User: The target is L-2-amino-thiazoline-4-carboxylic acid hydrolase from Bacillota. What site does my 63-residue minibinder cover?

Target: MSKQEVSEITKAYRAAIADRATWFYLLLQAAEEKGVNTDELAQKAIWQFGVEKGKRLGEIKNAADFAAALQSGYGCGAFAMEALEVSPTASRLRFHHCELVETWRKRGLSEKEVSRLCRLARWGDLGMVSNFTGMTLEFPSVIADGDDYCELCVRYEEN

Starting binder: SLEEDEKDPEFKKVALAFVFGGNVDGDNTYDMTIPEKKEWLKKKYPNLTEKQIERIAYIHVMQ

Modelled complex:
């Protein structure tokens, strides 16, 4: 597998992701100490965050457009993305690096906690795709669950 | 490549500012849509190529 070069700005972006991962974990931990249902809290907040990002994407007509948006800019390098399939009805992307998971593992969180945090974080991707009628998203593999890569599958059915 | 673009000091300055929230030369771009960011970049930094503008405008799309 060819390695994608990691530029200085990609490293800075990954550092910003690591900060977000740390804030997320510590805030949830503090909320749990106060008896909050943190699964529900995180799902609500992160989904809304994704909805807002999706509204800013401009025109997304199909699954190929959505995949192209994810790969554009510095996201491709930050997550070491690989496109397996890109078409109007279905696109499949593999992410070979997830700085969220790297951050949580370096802090010594259990694999169960890493898996949980990643599941909650994926509500953001679901929120993003929710802006686009006929579009759905699935995650057949996830680094946080012990897989070698994350795979994201987006499908689009015309209305 | 990203490494080649980053050797351009104007590109590097603007891209890095977008990574950290999009405050660039006194303007805040974070809440702009992608088309608005592209138009803002074209106007503010006329020496950036279309490819460079696209690379900057899509910072923060990935969750």
């Amino acid at each position: 597998m060819s390695k994608q070069e990691v530029s200085e700005i990609t490293k800075a972006y990954r550092a910003a992701i690591a900060d977000r991962a740390t804030w997320f974990y510590l805030l949830l931990q503090a909320a749990e100490e106060k008896g909050v249902n943190t699964d529900e809290l995180a799902q609500k907040a992160i989904w809304q965050f994704g909805v807002e990002k999706g509204k800013r994407l401009g025109e997304i007509k199909n699954a190929a457009d959505f995949a192209a948006a994810l790969q554009s800019g510095y996201g491709c390098g930050a997550f070491a993305m690989e496109a397996l399939e890109v078409s109007p009805t279905a696109s499949r992307l593999r992410f070979h690096h997830c700085e969220l998971v790297e951050t949580w593992r370096k802090r010594g969180l259990s694999e169960k906690e890493v898996s949980r945090l990643c599941r909650l974080a994926r509500w953001g991707d679901l929120g993003m795709v929710s802006n686009f009628t006929g579009m759905t998203l699935e995650f057949p593999s996830v680094i946080a669950d012990g897989d070698d890569y994350c795979e994201l599958c987006v499908r689009y059915e015309e209305n | 490549s990203l490494e080649e673009d980053e050797k351009d000091p104007e590109f590097k300055k603007v891209a890095l500012a977008f990574v950290f929230g999009g405050n660039v030369d006194g303007d805040n771009t974070y809440d702009m849509t992608i088309p608005e960011k592209k138009e803002w970049l074209k106007k503010k930094y006329p020496n950036l190529t279309e490819k460079q503008i696209e690379r900057i405008a899509y910072i923060h799309v990935m969750q």

Advisor: A mostly helical one. Target I9, Y13 and Y74 offer nonpolar surfaces, while L70, F79, M81 and F95 form a hydrophobic pocket near the charged R20, K53 and D125. Every structure and binding effect described here comes from computation, not experiment.

User: What do the binder swaps E6D and M62F do?

Advisor: Both sit in loops: E6 hydrogen-bonds to target S7, Y74 and the backbone of E8 and I9, while M62 fills the pocket. Predicted binding is about unchanged. D6 keeps only the E8 hydrogen bond, but F62 still occupies the pocket, which may be enough.

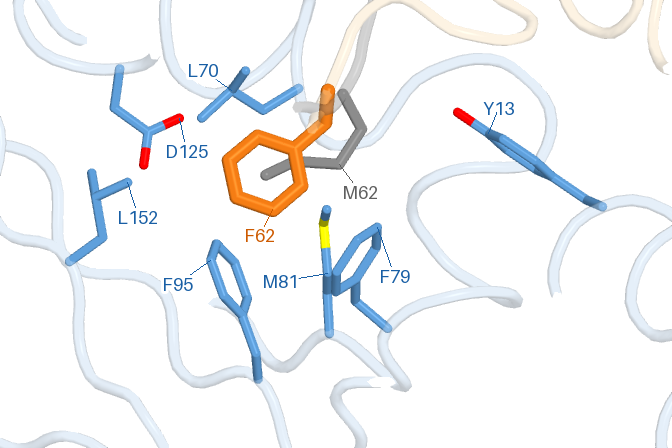
M62F, with the old side chain gray, the new one orange, and target residues including L70, F79 and F95 blue. Here and below, any dashes link polar atoms that lie close in one sampled model; only those that persist from model to model count as bonds in the text.

User: And M62F with Q63T?

Advisor: Beside the pocket-filling M62, the binder's terminal Q63 rests against target F49 and G124. The predicted effect is neutral. T63 hydrogen-bonds to target R20 and D125, perhaps offsetting position 62's lost backbone bond to target K53.

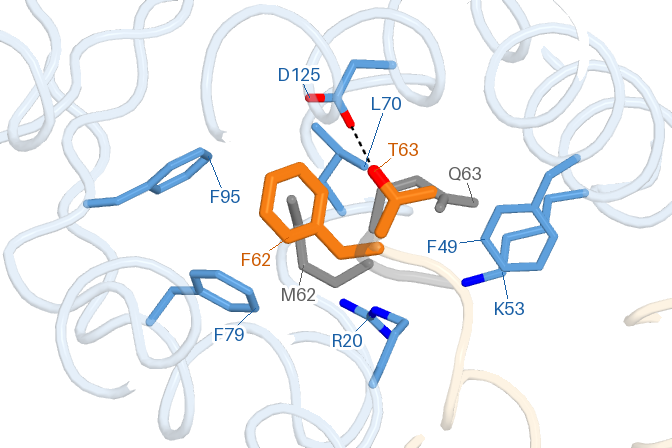
M62F and Q63T among target R20, F49, F79 and D125.

User: How about H60F and Q63M?

Advisor: Loop residue H60 bonds through its backbone to target K53, and Q63 touches target F49. The modelled interaction holds level. F60 meets target Y13 and M63 reaches R20 and F79, but lost contacts may cancel these gains.

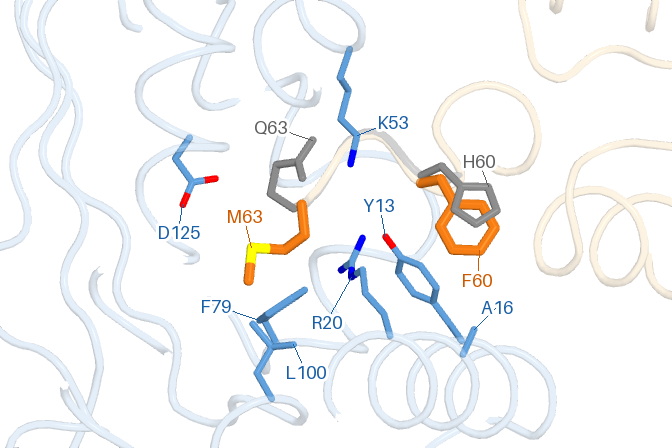
H60F and Q63M near target Y13, R20 and F79.

User: H60I and Q63V instead?

Advisor: Replacing those same neighbors of target K53 and F49 is expected to make little difference. V63 keeps the glutamine's contacts and adds a backbone bond to target R20, while I60 loses its own to K53, possibly an even trade.

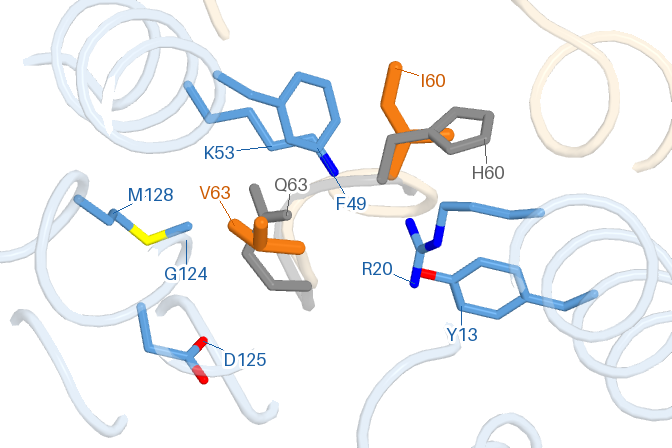
H60I and Q63V with target Y13, R20, F49 and K53.

User: What about E6I with H60W?

Advisor: E6 supplies the hydrogen bonds around target S7, and H60 one to target K53. The pair is expected to hurt. The binder cannot be placed reliably, so lost polar bonds and tryptophan's bulk are only possible causes.

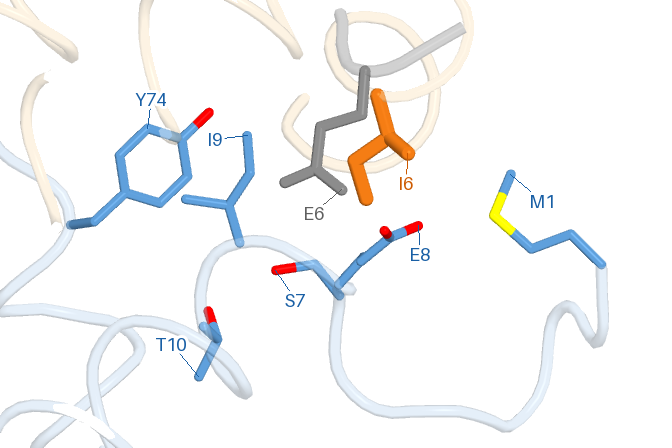
E6I beside target S7, E8, I9 and Y74.

User: Y30W and Y58F?

Advisor: Loop residue Y30 grazes target F49, K53 and R56; Y58, in helix 3, lies against target A69 and S72. Predicted binding hardly moves. W30 stays peripheral and F58 keeps those contacts, suggesting the hydroxyl is dispensable.

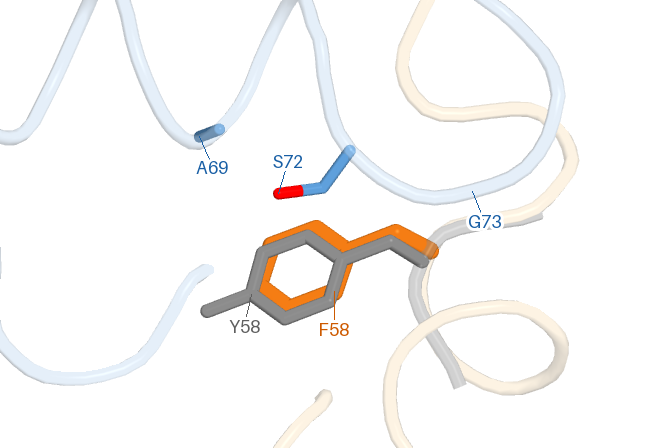
Y58F with target A69, S72 and G73.

User: What does M62F do alone?

Advisor: Exchanging the pocket methionine has a neutral predicted effect. The ring still meets target L70, F79, M81 and F95, so either hydrophobic side chain seems acceptable in this design.

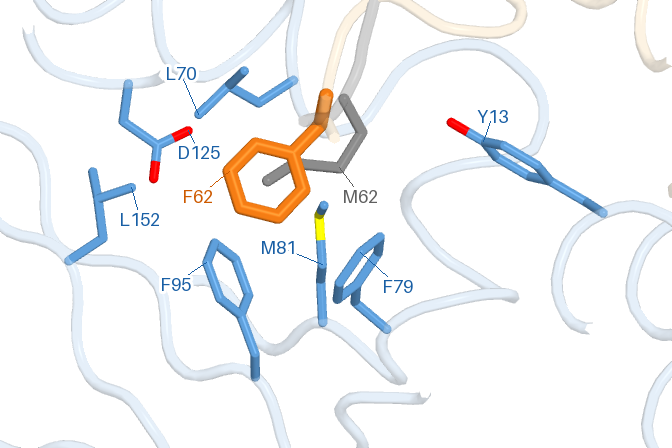
M62F amid target L70, F79, M81 and F95.

User: And V19K with Y30F?

Advisor: V19, in helix 1, leans on target Y13, while Y30 skims the site's edge. The modelled interaction gets far weaker, with no dependable binding arrangement. A charge at a nonpolar contact could be responsible, though neither swap is isolated.

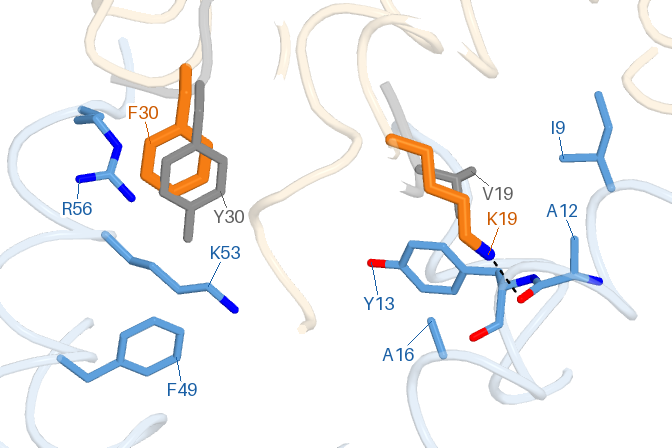
V19K and Y30F near target Y13, F49 and R56.

User: E6D with Y58W?

Advisor: E6 bonds around target S7, and Y58 covers target A69 and S72. This design is predicted to diminish binding, and its placement is uncertain. Since an earlier pairing tolerates D6, tryptophan's size may be the problem.

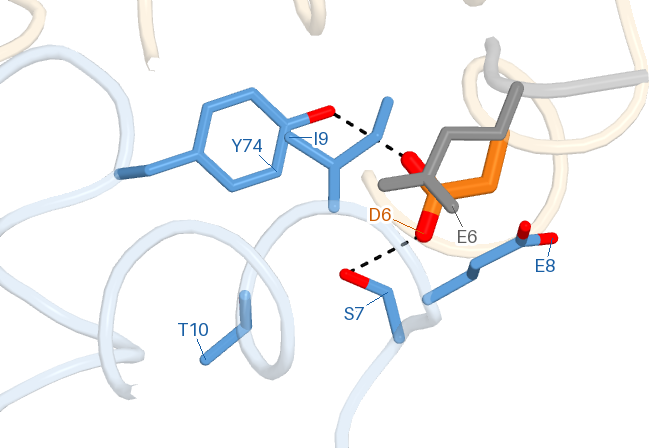
E6D beside target S7, E8 and Y74.

User: What happens with E54H and Q63V?

Advisor: E54, in helix 3, only brushes target S72 and G73; Q63 touches target F49 and G124. The modelled interaction gets stronger, and this replaces the starting binder as the working design. H54 hydrogen-bonds to target S72, while V63 bonds through its backbone to target R20 and nestles among F49, G50, K53, G124 and M128. Both may contribute, although Q63V brings no net gain alongside H60I.

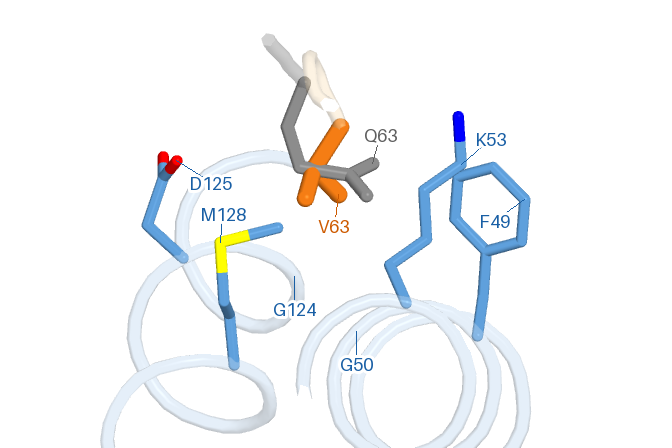
Q63V among target F49, G50, K53 and M128.

User: From there, Y58D and V61N?

Advisor: Y58 contacts target A69 and S72, and loop residue V61 meets target L57 and L70. The predicted effect is strongly negative. D58 bonds to the backbone of target Y74 and G75, N61 makes little contact, and H54 loses its bond. Giving up hydrophobic packing is the likely cost.

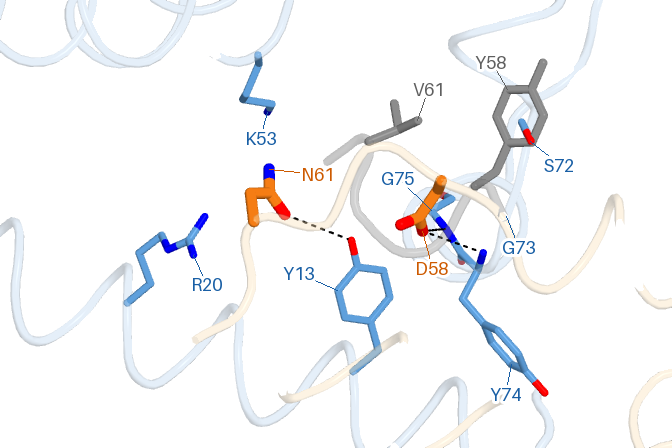
Y58D and V61N near target Y13, K53 and Y74, with the old binder overlaid on the new pose.

User: What about I59L?

Advisor: Loop residue I59 sits against target Y74, its backbone bonding to target Y13. The swap is expected to hurt badly. L59 keeps both interactions and adds packing against Y13, so the contacts don't explain the drop.

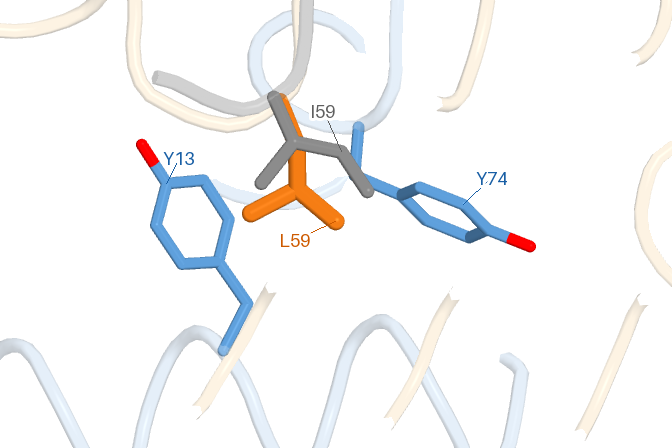
I59L with target Y13 and Y74.

User: How do E6D and M62F fare in the working design?

Advisor: E6 still bonds around target S7, and M62 still fills the pocket. This time the pair is predicted to diminish binding sharply. D6 retains only the hydrogen bond to target Y74, and binder positions 59 and 62 lose their backbone bonds. Tolerance apparently depends on the surrounding sequence.

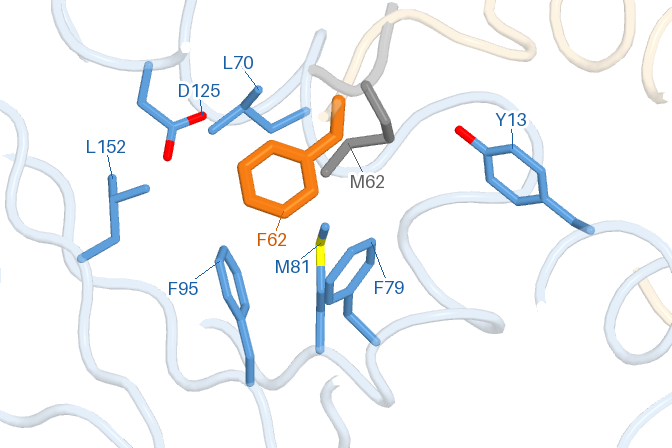
M62F surrounded by target Y13, L70, F79 and F95.

User: R55M and V63K?

Advisor: R55, in helix 3, touches target Y74 and bonds to the G73 backbone; V63 lies by target F49 and M128. Predicted binding stays similar, so neither is kept. M55 preserves the packing and K63 forms a salt bridge with target D125, perhaps compensating for lost contacts.

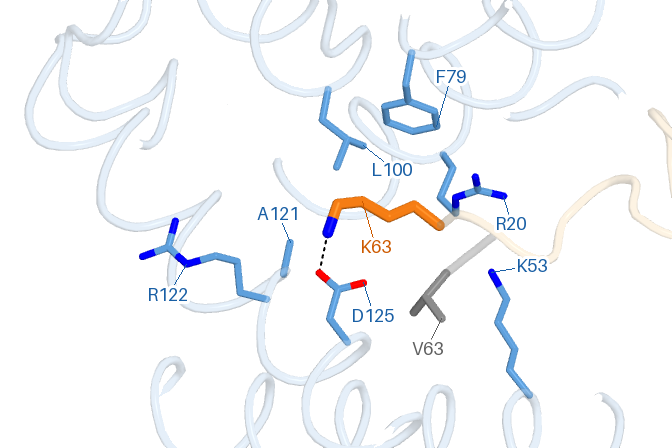
V63K near target R20, F79, L100 and D125.

User: And M32W with M62Y?

Advisor: Loop residue M32 scarcely reaches target R56, whereas M62 sits in the pocket. The modelled interaction gets much weaker. W32 remains marginal, Y62 bonds to target D125, and V63 leaves target F49 and K53. Accommodating the hydroxyl may displace the binder's tail.

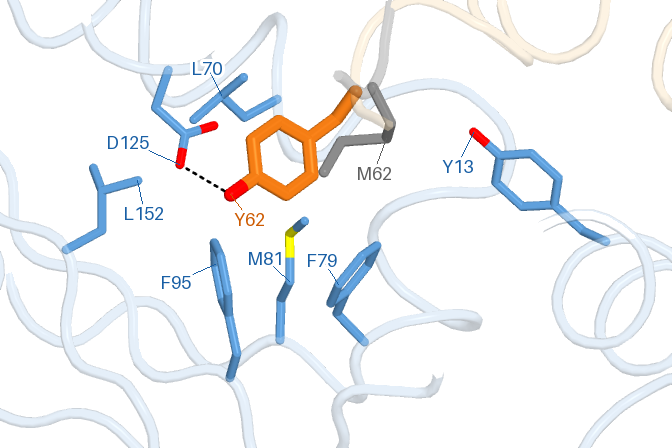
M62Y among target L70, F79, F95 and D125.

User: What about L2Y and E6K?

Advisor: In the opening loop, L2 touches target Y74 and E6 holds its hydrogen bonds, despite the like-charged target E8 nearby. The predicted effect is negative. Y2 moves to target S7, and K6 merely grazes target E5, probably because lysine cannot accept those bonds.

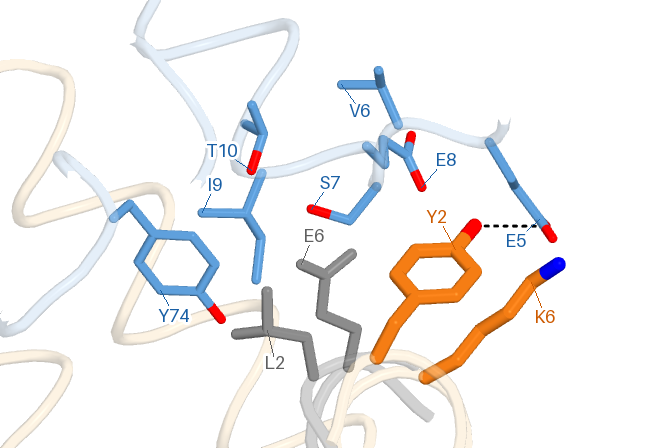
L2Y and E6K with target E5, S7, E8 and Y74.

User: E3D alone?

Advisor: E3, in the same loop, has no lasting target contact. Shortening it is predicted to boost binding, so D3 joins the working design. It only brushes target S7 and Y74, while binder R55 gains a hydrogen bond to Y74 and L2 leaves that ring. The benefit may be indirect.

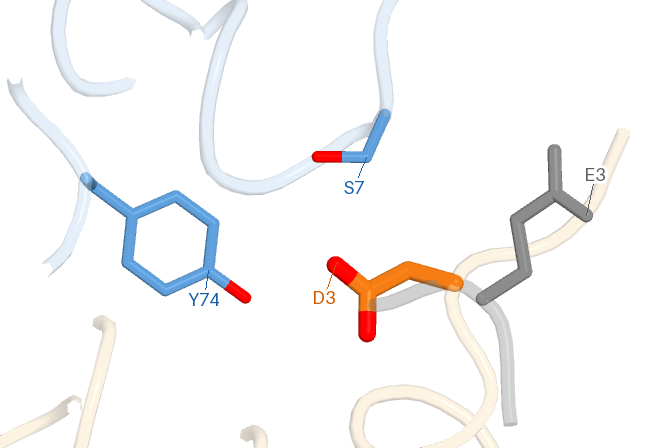
E3D beside target S7 and Y74.

User: And K7D with H60G?

Advisor: Loop residue K7 makes no consistent contact, and H60 bonds through its backbone to target K53. The pair is expected to help, and both carry forward. D7 stays unengaged, G60 keeps the bond, and binder L2 settles against target E5, V6 and S7. Glycine's flexibility or the changed charge might contribute, but their effects cannot be separated.

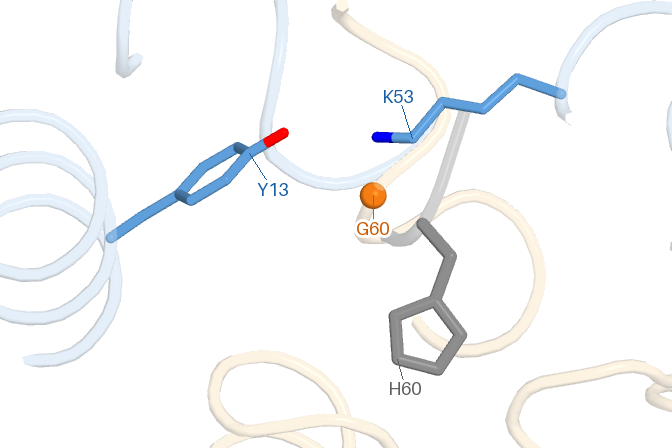
H60G with target Y13 and K53.

User: Which design is best overall?

Advisor: The one carrying E3D, K7D, E54H, H60G and Q63V. Its predicted binding is far stronger than the starting binder's, and its interface is modelled with confidence.

Sequence: SLDEDEDDPEFKKVALAFVFGGNVDGDNTYDMTIPEKKEWLKKKYPNLTEKQIHRIAYIGVMV

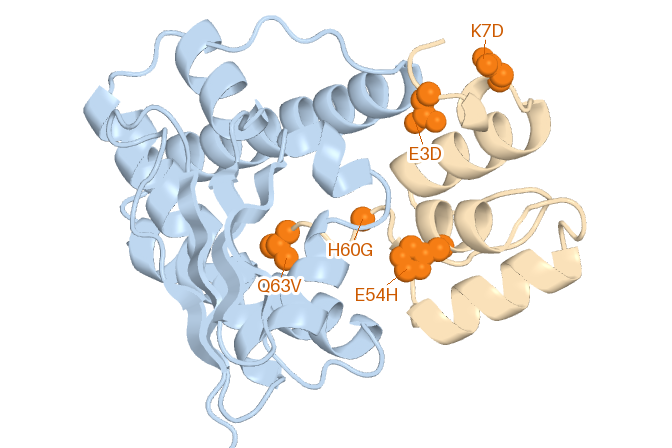
The whole final complex, with the target pale blue, the binder pale orange and changed side chains as orange spheres.

User: What does this target want from a binder?

Advisor: The predictions favor a largely hydrophobic binder tail: I59 against target Y74, V61 against L57 and L70, M62 in the pocket, and V63 beside F49 and M128. The tail's backbone bonds to target K53 and R20, and binder position 60 needs no side chain. In helix 3, they favor a tyrosine-sized ring at 58, with H54 bonding to target S72. Nearer the binder's N-terminus, they favor aspartate at 3, glutamate at 6 for its hydrogen bonds, and nonpolar V19 against target Y13.

They argue against leucine at binder position 59. Less certainly, because these swaps come in pairs, they disfavor isoleucine or lysine at 6, lysine at 19, aspartate or tryptophan at 58, asparagine at 61 and tyrosine at 62. Even the conservative-looking E6D with M62F is predicted to be costly once H54 and V63 are in place.